# Shaping a nanobody against a thermonuclease family protein

The starting design was a nanobody (VHH) set against a thermonuclease family protein from Rhizobiaceae.

Target sequence: MPLISLLAGLLAASTFVSPAPALQGLEIASAFETQSFTVIDGDTIRLDDGTRVRLNGFNAPESHKPQCDREAILGNRAKERLEELSATGRTQVMQVPCACKPGTEGTDKCNYGRSCGILTLNGRDAGKILISEGLAVPFICGKDRCPRTPRPWCN

Starting nanobody: EVQLVESGGGLVKPGGSLRLSCAASGFTVSGKILAWFRQAPGKEREFVSAIDKNDNTYYVDSVKGRFTISRDNAKNSLYLQMNSLRAEDTAVYYCAAKILLRELRKIKVYWGQGTLVTVSS

This is the structural model for those sequences.
């Protein structure tokens, strides 16, 4: 009687067990450690304390005052997608410096009075996710100045 | 108003069983990520078990094979069946839910007030 058949059965059971369940449980547990927030549009959130945060690194189509119907449609999709992603995993908001003139941060002269930040979804940058799905475009600023905001959705 | 209310805690001897319930109101438990956490005196709150939107279940290693999480959509409730209880399972158990409040477009985590489980001779 070949012992190989018993080993094959045991190996099949062992190899079917994915990464340690504790690691998977820790991943799902971290979804409950996140600060709550409101999604304003595909690139802006509001924290519970009222702080509006512009998510850096990308620009989403406008959903509030779009320049055309296509931008309105994509803007709503980007907003809803960010909500879906945020509801299903760990979210982390990190504040970062805005690309504004020195001394203007926290005023209407910087980012319309919004803070600047990065949102990660299970460790992935939300902007990179939306860009990869066709719901946003890259928007990279310098130290204290931004290029013209890219809005390639109406033409 | 969203609320989570735990019940079913109590005093039980080692080796015994308890079934915790978490009644939800203000949202439906179907399709939500739900979890049980616990906090022993003098310790930080720790993860016990979760059920995801697709009904996959997750457990911390120390409770695997002894605890079972389940959801009952008809009763809008989350359960934790706890078997083979040990002294180290003594804690306040909390139910938690991660919810998109669609009208407000707000993502929020809700916690119950907890139910005490004491495992003692």
């Amino acid at each position: 009687m070949p012992l190989i058949s018993l080993l094959a059965g045991l190996l099949a059971a062992s190899t079917f067990v994915s990464p340690a369940p504790a690691l998977q449980g820790l991943e799902i547990a971290s979804a409950f450690e996140t600060q709550s927030f409101t999604v304003i549009d595909g690139d802006t959130i509001r924290l519970d304390d009222g702080t509006r945060v512009r998510l850096n690194g990308f620009n989403a189509p406008e959903s509030h005052k779009p320049q055309c119907d296509r931008e309105a449609i994509l803007g709503n999709r980007a907003k809803e997608r960010l909500e879906e992603l945020s509801a299903t995993g760990r979210t982390q908001v990190m504040q970062v410096p805005c690309a504004c003139k020195p001394g203007t941060e926290g005023t209407d002269k910087c980012n319309y009075g919004r803070s600047c930040g990065i949102l990660t979804l299970n460790g992935r940058d939300a902007g990179k996710i939306l860009i990869s799905e066709g719901l946003a475009v890259p928007f990279i600023c310098g130290k204290d100045r931004c290029p013209r905001t890219p809005r390639p959705w109406c033409n | 108003e969203v609320q989570l209310v735990e019940s079913g805690g109590g005093l039980v001897k080692p080796g015994g069983s308890l079934r915790l319930s978490c009644a939800a109101s203000g949202f439906t438990v179907s399709g939500k990520i739900l979890a049980w956490f616990r906090q022993a005196p003098g310790k930080e709150r720790e993860f016990v078990s979760a059920i995801d939107k697709n009904d996959n279940t997750y457990y911390v290693d120390s409770v695997k094979g002894r605890f079972t999480i389940s959801r009952d959509n008809a009763k809008n409730s989350l359960y934790l069946q706890m078997n083979s209880l040990r002294a180290e399972d003594t804690a306040v158990y909390y139910c938690a839910a991660k919810i998109l409040l669609r009208e407000l477009r707000k993502i929020k985590v809700y916690w119950g007030q907890g139910t005490l489980v004491t495992v003692s001779s």

Numbering runs sequentially along each chain and follows no antibody scheme. Every structure and outcome here was computed, and none was measured.

The binder's Ile33, Ala35, Phe37, Ala96, Val109 and Trp111 surrounded target Phe32, while its Phe47, Ala50 and Tyr58 covered nearby target Ile28. The CDR3 loop ran alongside the target strand carrying Phe37 and Val39 and reached the helix carrying Glu83 and Ala87.

## 1. Ala35Tyr/Ile107His

Ala35 in CDR1 touched target Phe32. Ile107 in CDR3 lay against target Phe37, Ser86 and Ala87, sharing a backbone hydrogen bond with Phe37. Modelling suggested that the pair greatly hindered recognition of the target. No reliable binding arrangement emerged. Tyrosine may have crowded Phe32, or histidine may have been too polar for its site.

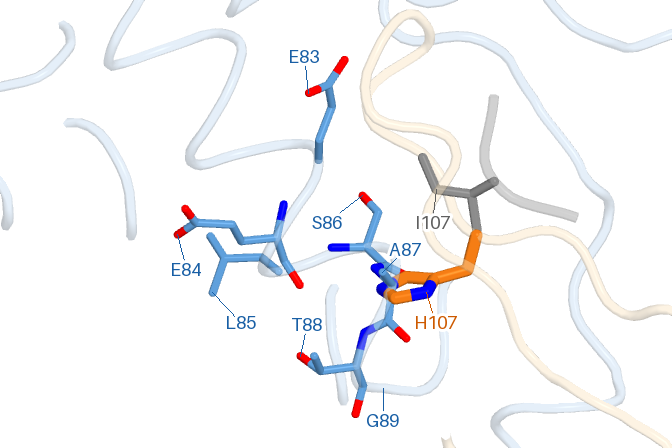
Ile107His overlaid on the earlier design's pose, with the old side chain gray, the new one orange and target residues, including Ser86 and Ala87, blue. In every panel, a dashed line is a polar contact in that particular model; the discussion ignores those that don't recur across predictions.

## 2. Tyr58Arg

Tyr58 in CDR2 rested on target Gln24 and Ile28. The prediction for Tyr58Arg: a much worse binder. The variant could not be placed with confidence. A flexible, charged side chain probably covered the nonpolar Ile28 less well than an aromatic ring.

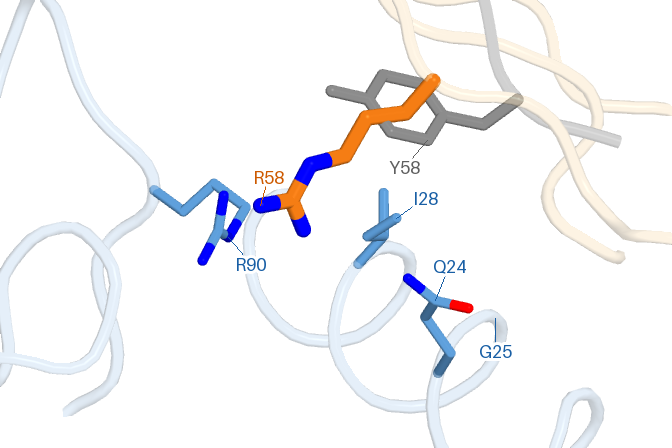
Tyr58Arg with target Gln24, Gly25, Ile28 and Arg90.

## 3. Lys106Thr/Val109Met

In CDR3, Lys106 formed a salt bridge with target Asp48, and Val109 touched target Phe32. Together the changes were predicted to strongly disfavor binding. The pose was uncertain. Methionine may have been too long to fit beside Phe32, although its effect was not isolated.

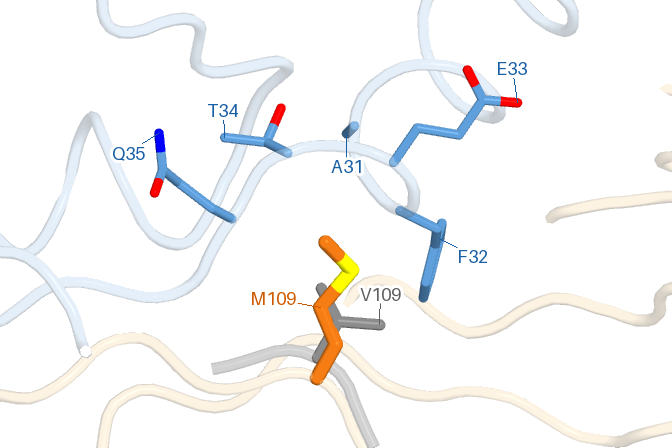
Val109Met with target residues Ala31 through Gln35.

## 4. Ala50Lys

Ala50 in CDR2 sat against target Ile28. Predicted binding strength for Ala50Lys was far lower than for the best design so far. No dependable complex formed in the model, plausibly because a long, charged side chain did not suit a nonpolar space filled by a methyl group.

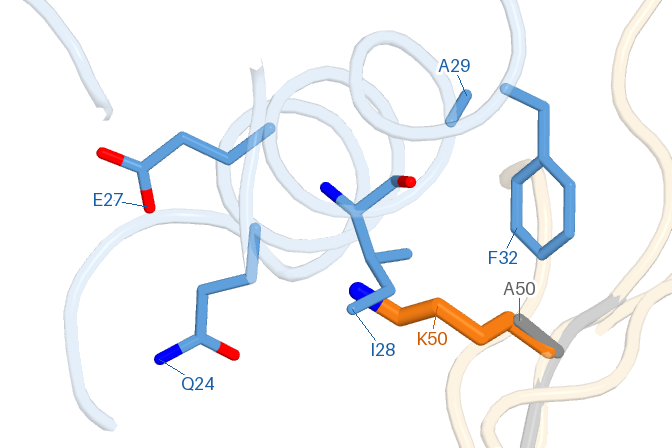
Ala50Lys overlaid on the earlier design's pose, with target Gln24, Glu27, Ile28 and Phe32.

## 5. Ala97Leu

Ala97 in CDR3 only grazed target Phe32. The model suggested that leucine here hindered recognition. It gave no trustworthy pose, and so faint an original contact does little to explain the loss.

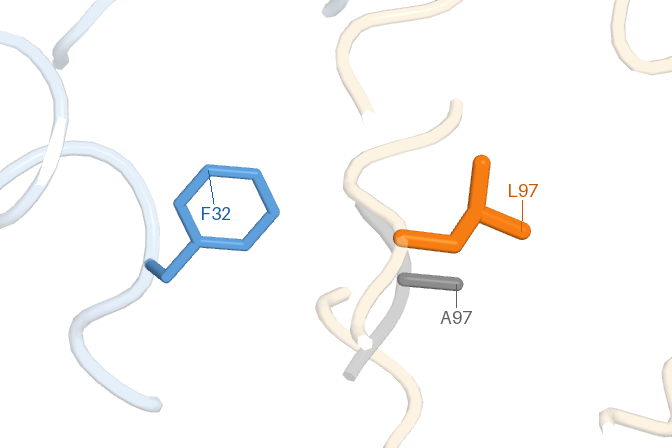
Ala97Leu with target Phe32.

## 6. Ile107Val

This change removed one carbon from the CDR3 side chain that met target Phe37, Ser86 and Ala87. The computed result was a worse binder, with no settled placement. Valine can make the same backbone hydrogen bond, so the likelier cause was poorer filling of the space between strand and helix.

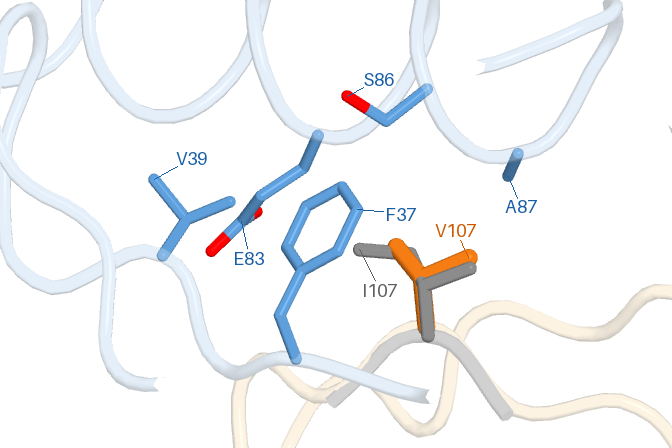
Ile107Val with target Phe37, Val39, Ser86 and Ala87.

## 7. Ile33Glu/Arg105Thr

Ile33 in CDR1 touched target Ile28, Phe32 and Thr88. Arg105 in CDR3 made a salt bridge with target Glu83, bonded to the Val39 backbone and lay against the like-charged Lys79. The two changes disfavored binding in the model, and the geometry was unresolved. A carboxylate among nonpolar residues, the loss of the salt bridge, or both could have been responsible.

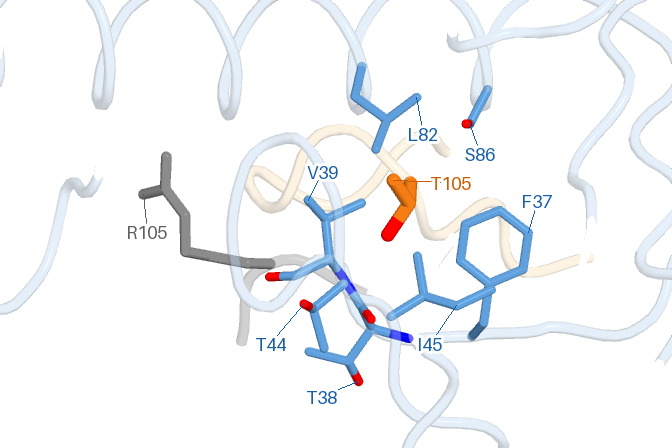
Arg105Thr overlaid on the earlier design's pose, with target Phe37, Thr38 and Val39.

## 8. Lys98Met

Lys98 in CDR3 hydrogen-bonded to the target backbone at Ala31, Ser86 and Gly89, and leaned on Ala87. Modelled binding for Lys98Met was weaker than for the best design so far. No convincing pose was found. Methionine has similar reach but lacks the ammonium group, which suggests that the hydrogen bonds mattered.

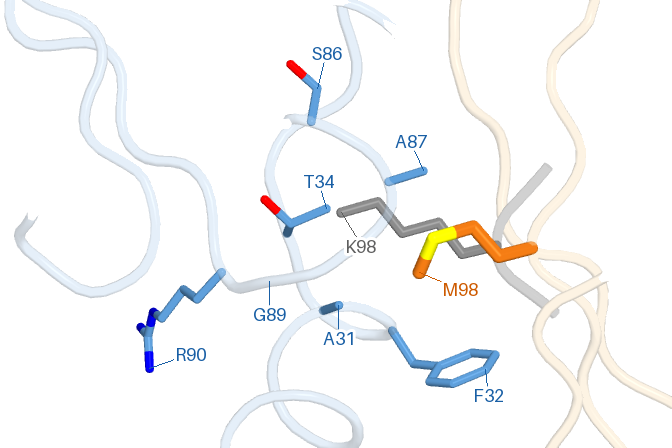
Lys98Met with target Ala31, Ser86, Ala87 and Gly89.

## 9. Ile33Val

Valine shortened the CDR1 side chain lying against target Ile28, Phe32 and Thr88. Modelling indicated that this severely hindered recognition. The binder's position became uncertain, perhaps because valine, though still nonpolar, could not span this patch.

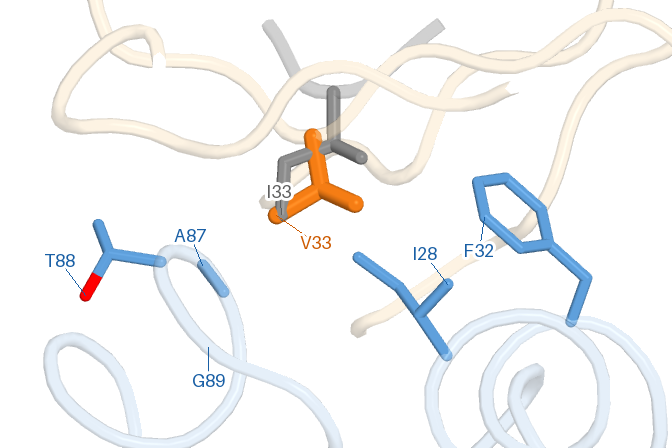
Ile33Val with target Ile28, Phe32 and Thr88.

## 10. Ile33Leu/Ile99Leu

Both changes moved a side-chain branch without altering size. Ile33 touched target Ile28, Phe32 and Thr88, whereas Ile99 in CDR3 had no lasting target contact. The prediction: a better binder, and both changes were carried forward.

Leu33 met target Phe32 and Thr88, Leu99 brushed Ala87, and binder Lys53 gained a salt bridge with target Glu84. Leucine's shape may have let the surfaces settle together more comfortably, but neither change can be credited alone.

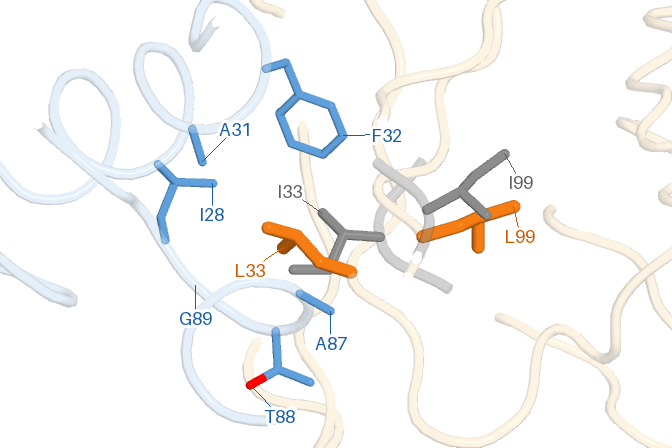
Ile33Leu/Ile99Leu with target Ile28, Phe32, Ala87 and Thr88.

## 11. Leu33Met/Leu99Phe

The same positions changed again, replacing Leu33 against target Phe32 and Thr88, and Leu99 at the edge of Ala87. This pair was predicted to disfavor binding. Met33 additionally reached target Ile28 and Ala31, Phe99 still only skimmed Ala87, and binder Lys98 came against Phe32. The added contacts do not explain the loss, though ordering a flexible methionine or housing a bulky ring may have carried a cost.

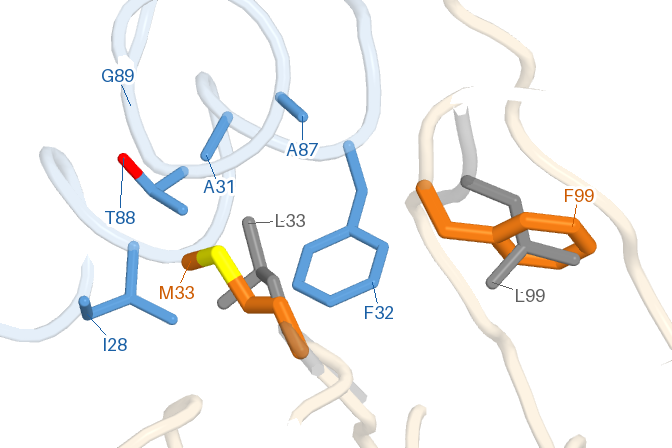
Leu33Met/Leu99Phe with target Ile28, Ala31, Phe32 and Ala87.

## 12. Ala96Leu/Leu100Ile

In CDR3, Ala96 touched target Phe32 and Leu100 touched target Glu83. Computed binding strength fell below that of the best design so far. Both contacts survived, Ile100 also reached target Ala87, and binder Leu33 and Ala50 gained contact with Ile28. Crowding around Phe32 is a possible cause, but the contacts themselves showed no defect.

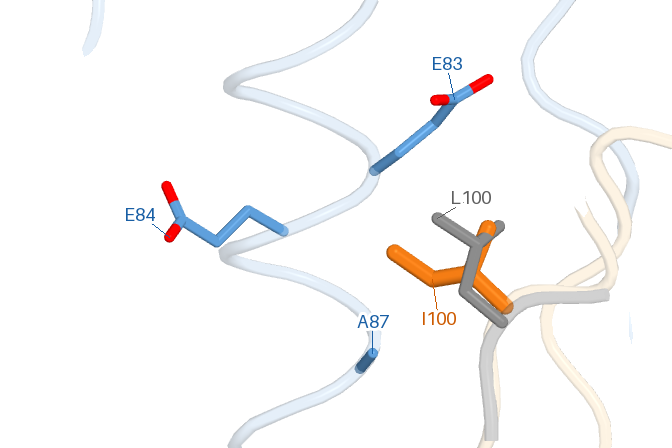
Leu100Ile with target Glu83, Glu84 and Ala87.

## 13. Lys108Val/Val109Glu

Near the end of CDR3, Lys108 lightly touched target Ser36, and Val109 bordered target Phe32. The model suggested that these changes greatly hindered recognition, and it produced no reliable pose. Burying glutamate's charge against an aromatic face was a likely penalty, although the lysine change may have contributed.

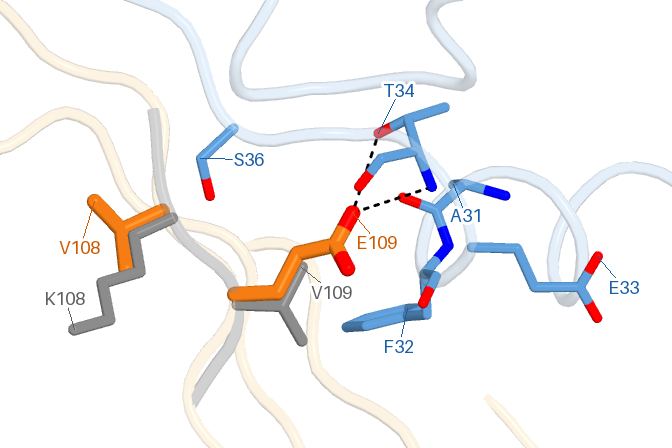
Lys108Val/Val109Glu with target Phe32, Glu33 and Ser36.

## 14. Leu101His

Leu101 in CDR3 made no persistent contact with the target. Leu101His gave a better predicted binder and was kept. Histidine made no persistent contact either, and binder Arg105 lost its backbone hydrogen bond with target Val39. The contacts leave the gain unexplained, though a more polar residue may have suited this part of the loop.

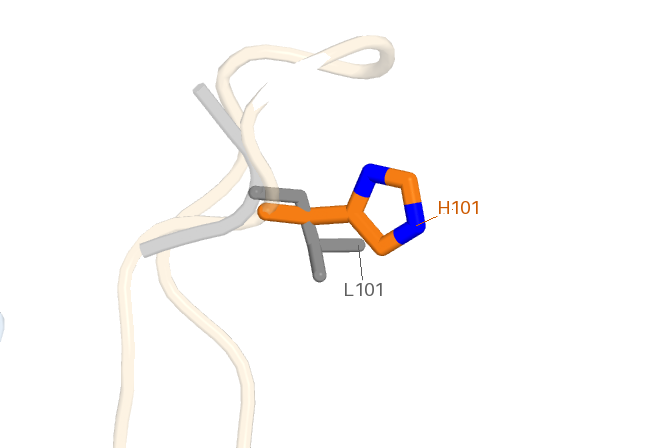
Leu101His, with no target residue near enough to be drawn.

## 15. Lys98Ser

Binder Lys98 now hydrogen-bonded to target Thr34 and Thr91 and to the backbone of Ala31 and Gly89, while touching Ala87. Serine at this position was predicted to strongly disfavor binding. No secure placement resulted. Serine probably could not reach those partners, and together with Lys98Met this pointed to a need for both length and a hydrogen-bond donor.

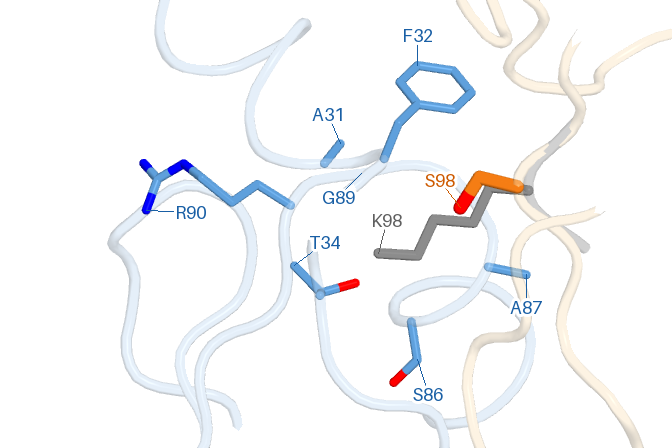
Lys98Ser overlaid on the earlier design's pose, with target Ala31, Thr34, Ala87 and Gly89.

## 16. Lys108Thr/Val109Leu

Binder Lys108 rested on target Ser36, and Val109 on target Phe32. Expected binding strength for this variant was far below that of the best design so far.

Thr108 scarcely reached Ser36. Leu109 still met Phe32, but binder Trp111 no longer did. Binder Ile107 gained a hydrogen bond from its backbone to Ser36 and lost contact with target Glu83. Leucine may have displaced the tryptophan, although position 109 was never changed alone.

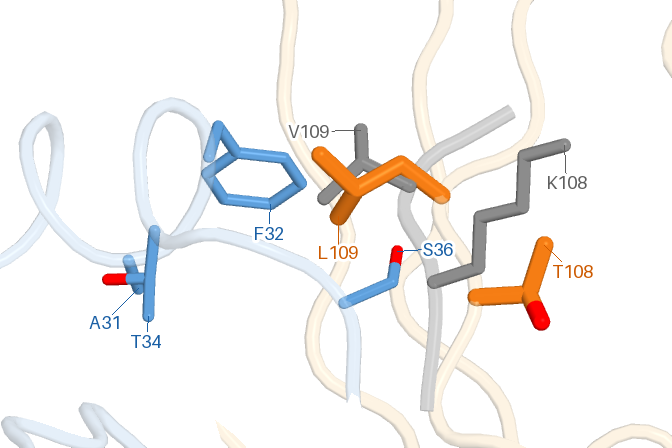
Lys108Thr/Val109Leu with target Phe32, Thr34 and Ser36.

## 17. Lys106Glu

This change reversed the charge of a CDR3 residue that touched target Ser36 and Phe37 and formed a salt bridge with Asp48. Modelling suggested that it greatly enhanced recognition, and it was kept.

Glu106 lay against Ser36 and hydrogen-bonded to it, while the salt bridge disappeared and binder Ile107 lost contact with target Glu83. Surface salt bridges often contribute little because water competes for both partners. Glutamate may have offered a better polar contact while easing repulsion among the binder's neighboring positive residues, Arg105 and Lys108.

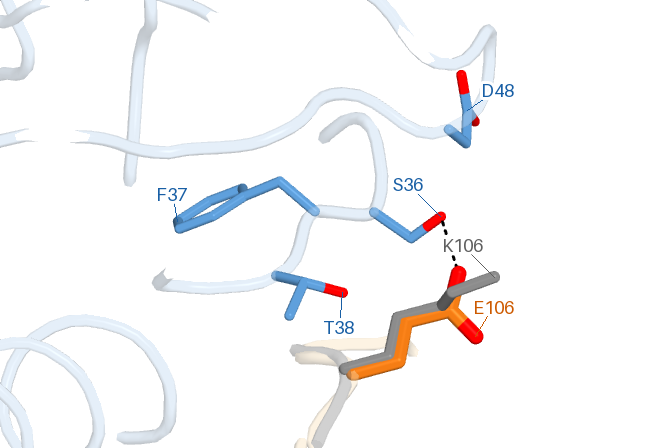
Lys106Glu with target Ser36, Phe37, Thr38 and Asp48.

## The final design and what the target wants

The best design overall carried Ile33Leu/Ile99Leu/Leu101His/Lys106Glu and was predicted to bind far better than the start.

Final nanobody: EVQLVESGGGLVKPGGSLRLSCAASGFTVSGKLLAWFRQAPGKEREFVSAIDKNDNTYYVDSVKGRFTISRDNAKNSLYLQMNSLRAEDTAVYYCAAKLLHRELREIKVYWGQGTLVTVSS

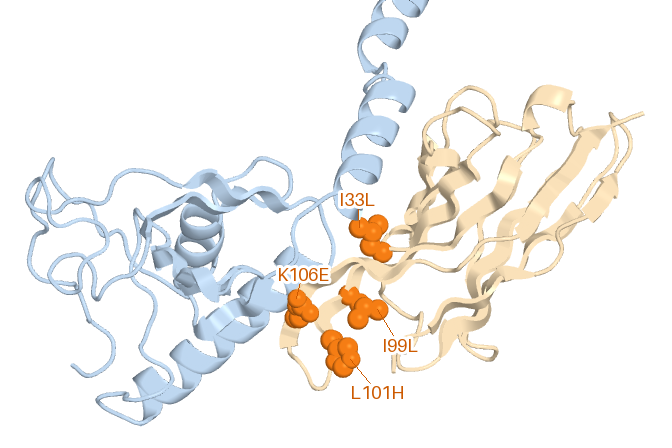
The final complex, with the target pale blue, the binder pale orange and side chains that differ from the start as orange spheres.

The predictions favored a closely fitted nonpolar surface around target Phe32 and Ile28. On the binder, that meant leucine at 33, alanines at 35, 50 and 96, valine at 109, and the aromatic rings of Phe37, Phe47, Tyr58 and Trp111. Variants that brought bulk or charge into this surface fared worse, though many carried a second change.

In CDR3, the predictions favored lysine at 98 as a long hydrogen-bond donor, isoleucine at 107 to fill the space by target Phe37, Ser86 and Ala87, and glutamate at 106 to bond with target Ser36. Binder Arg105 retained its salt bridge with target Glu83. Histidine was preferred to leucine at 101, and alanine to leucine at 97, despite little or no target contact.

The modelled results argued against shortening binder residues 33 or 107 to valine, removing the ammonium group at 98, or crowding the pocket around target Phe32. They also warned against judging by contacts alone, since variants with added contacts lost ground while one that gave up a salt bridge improved greatly.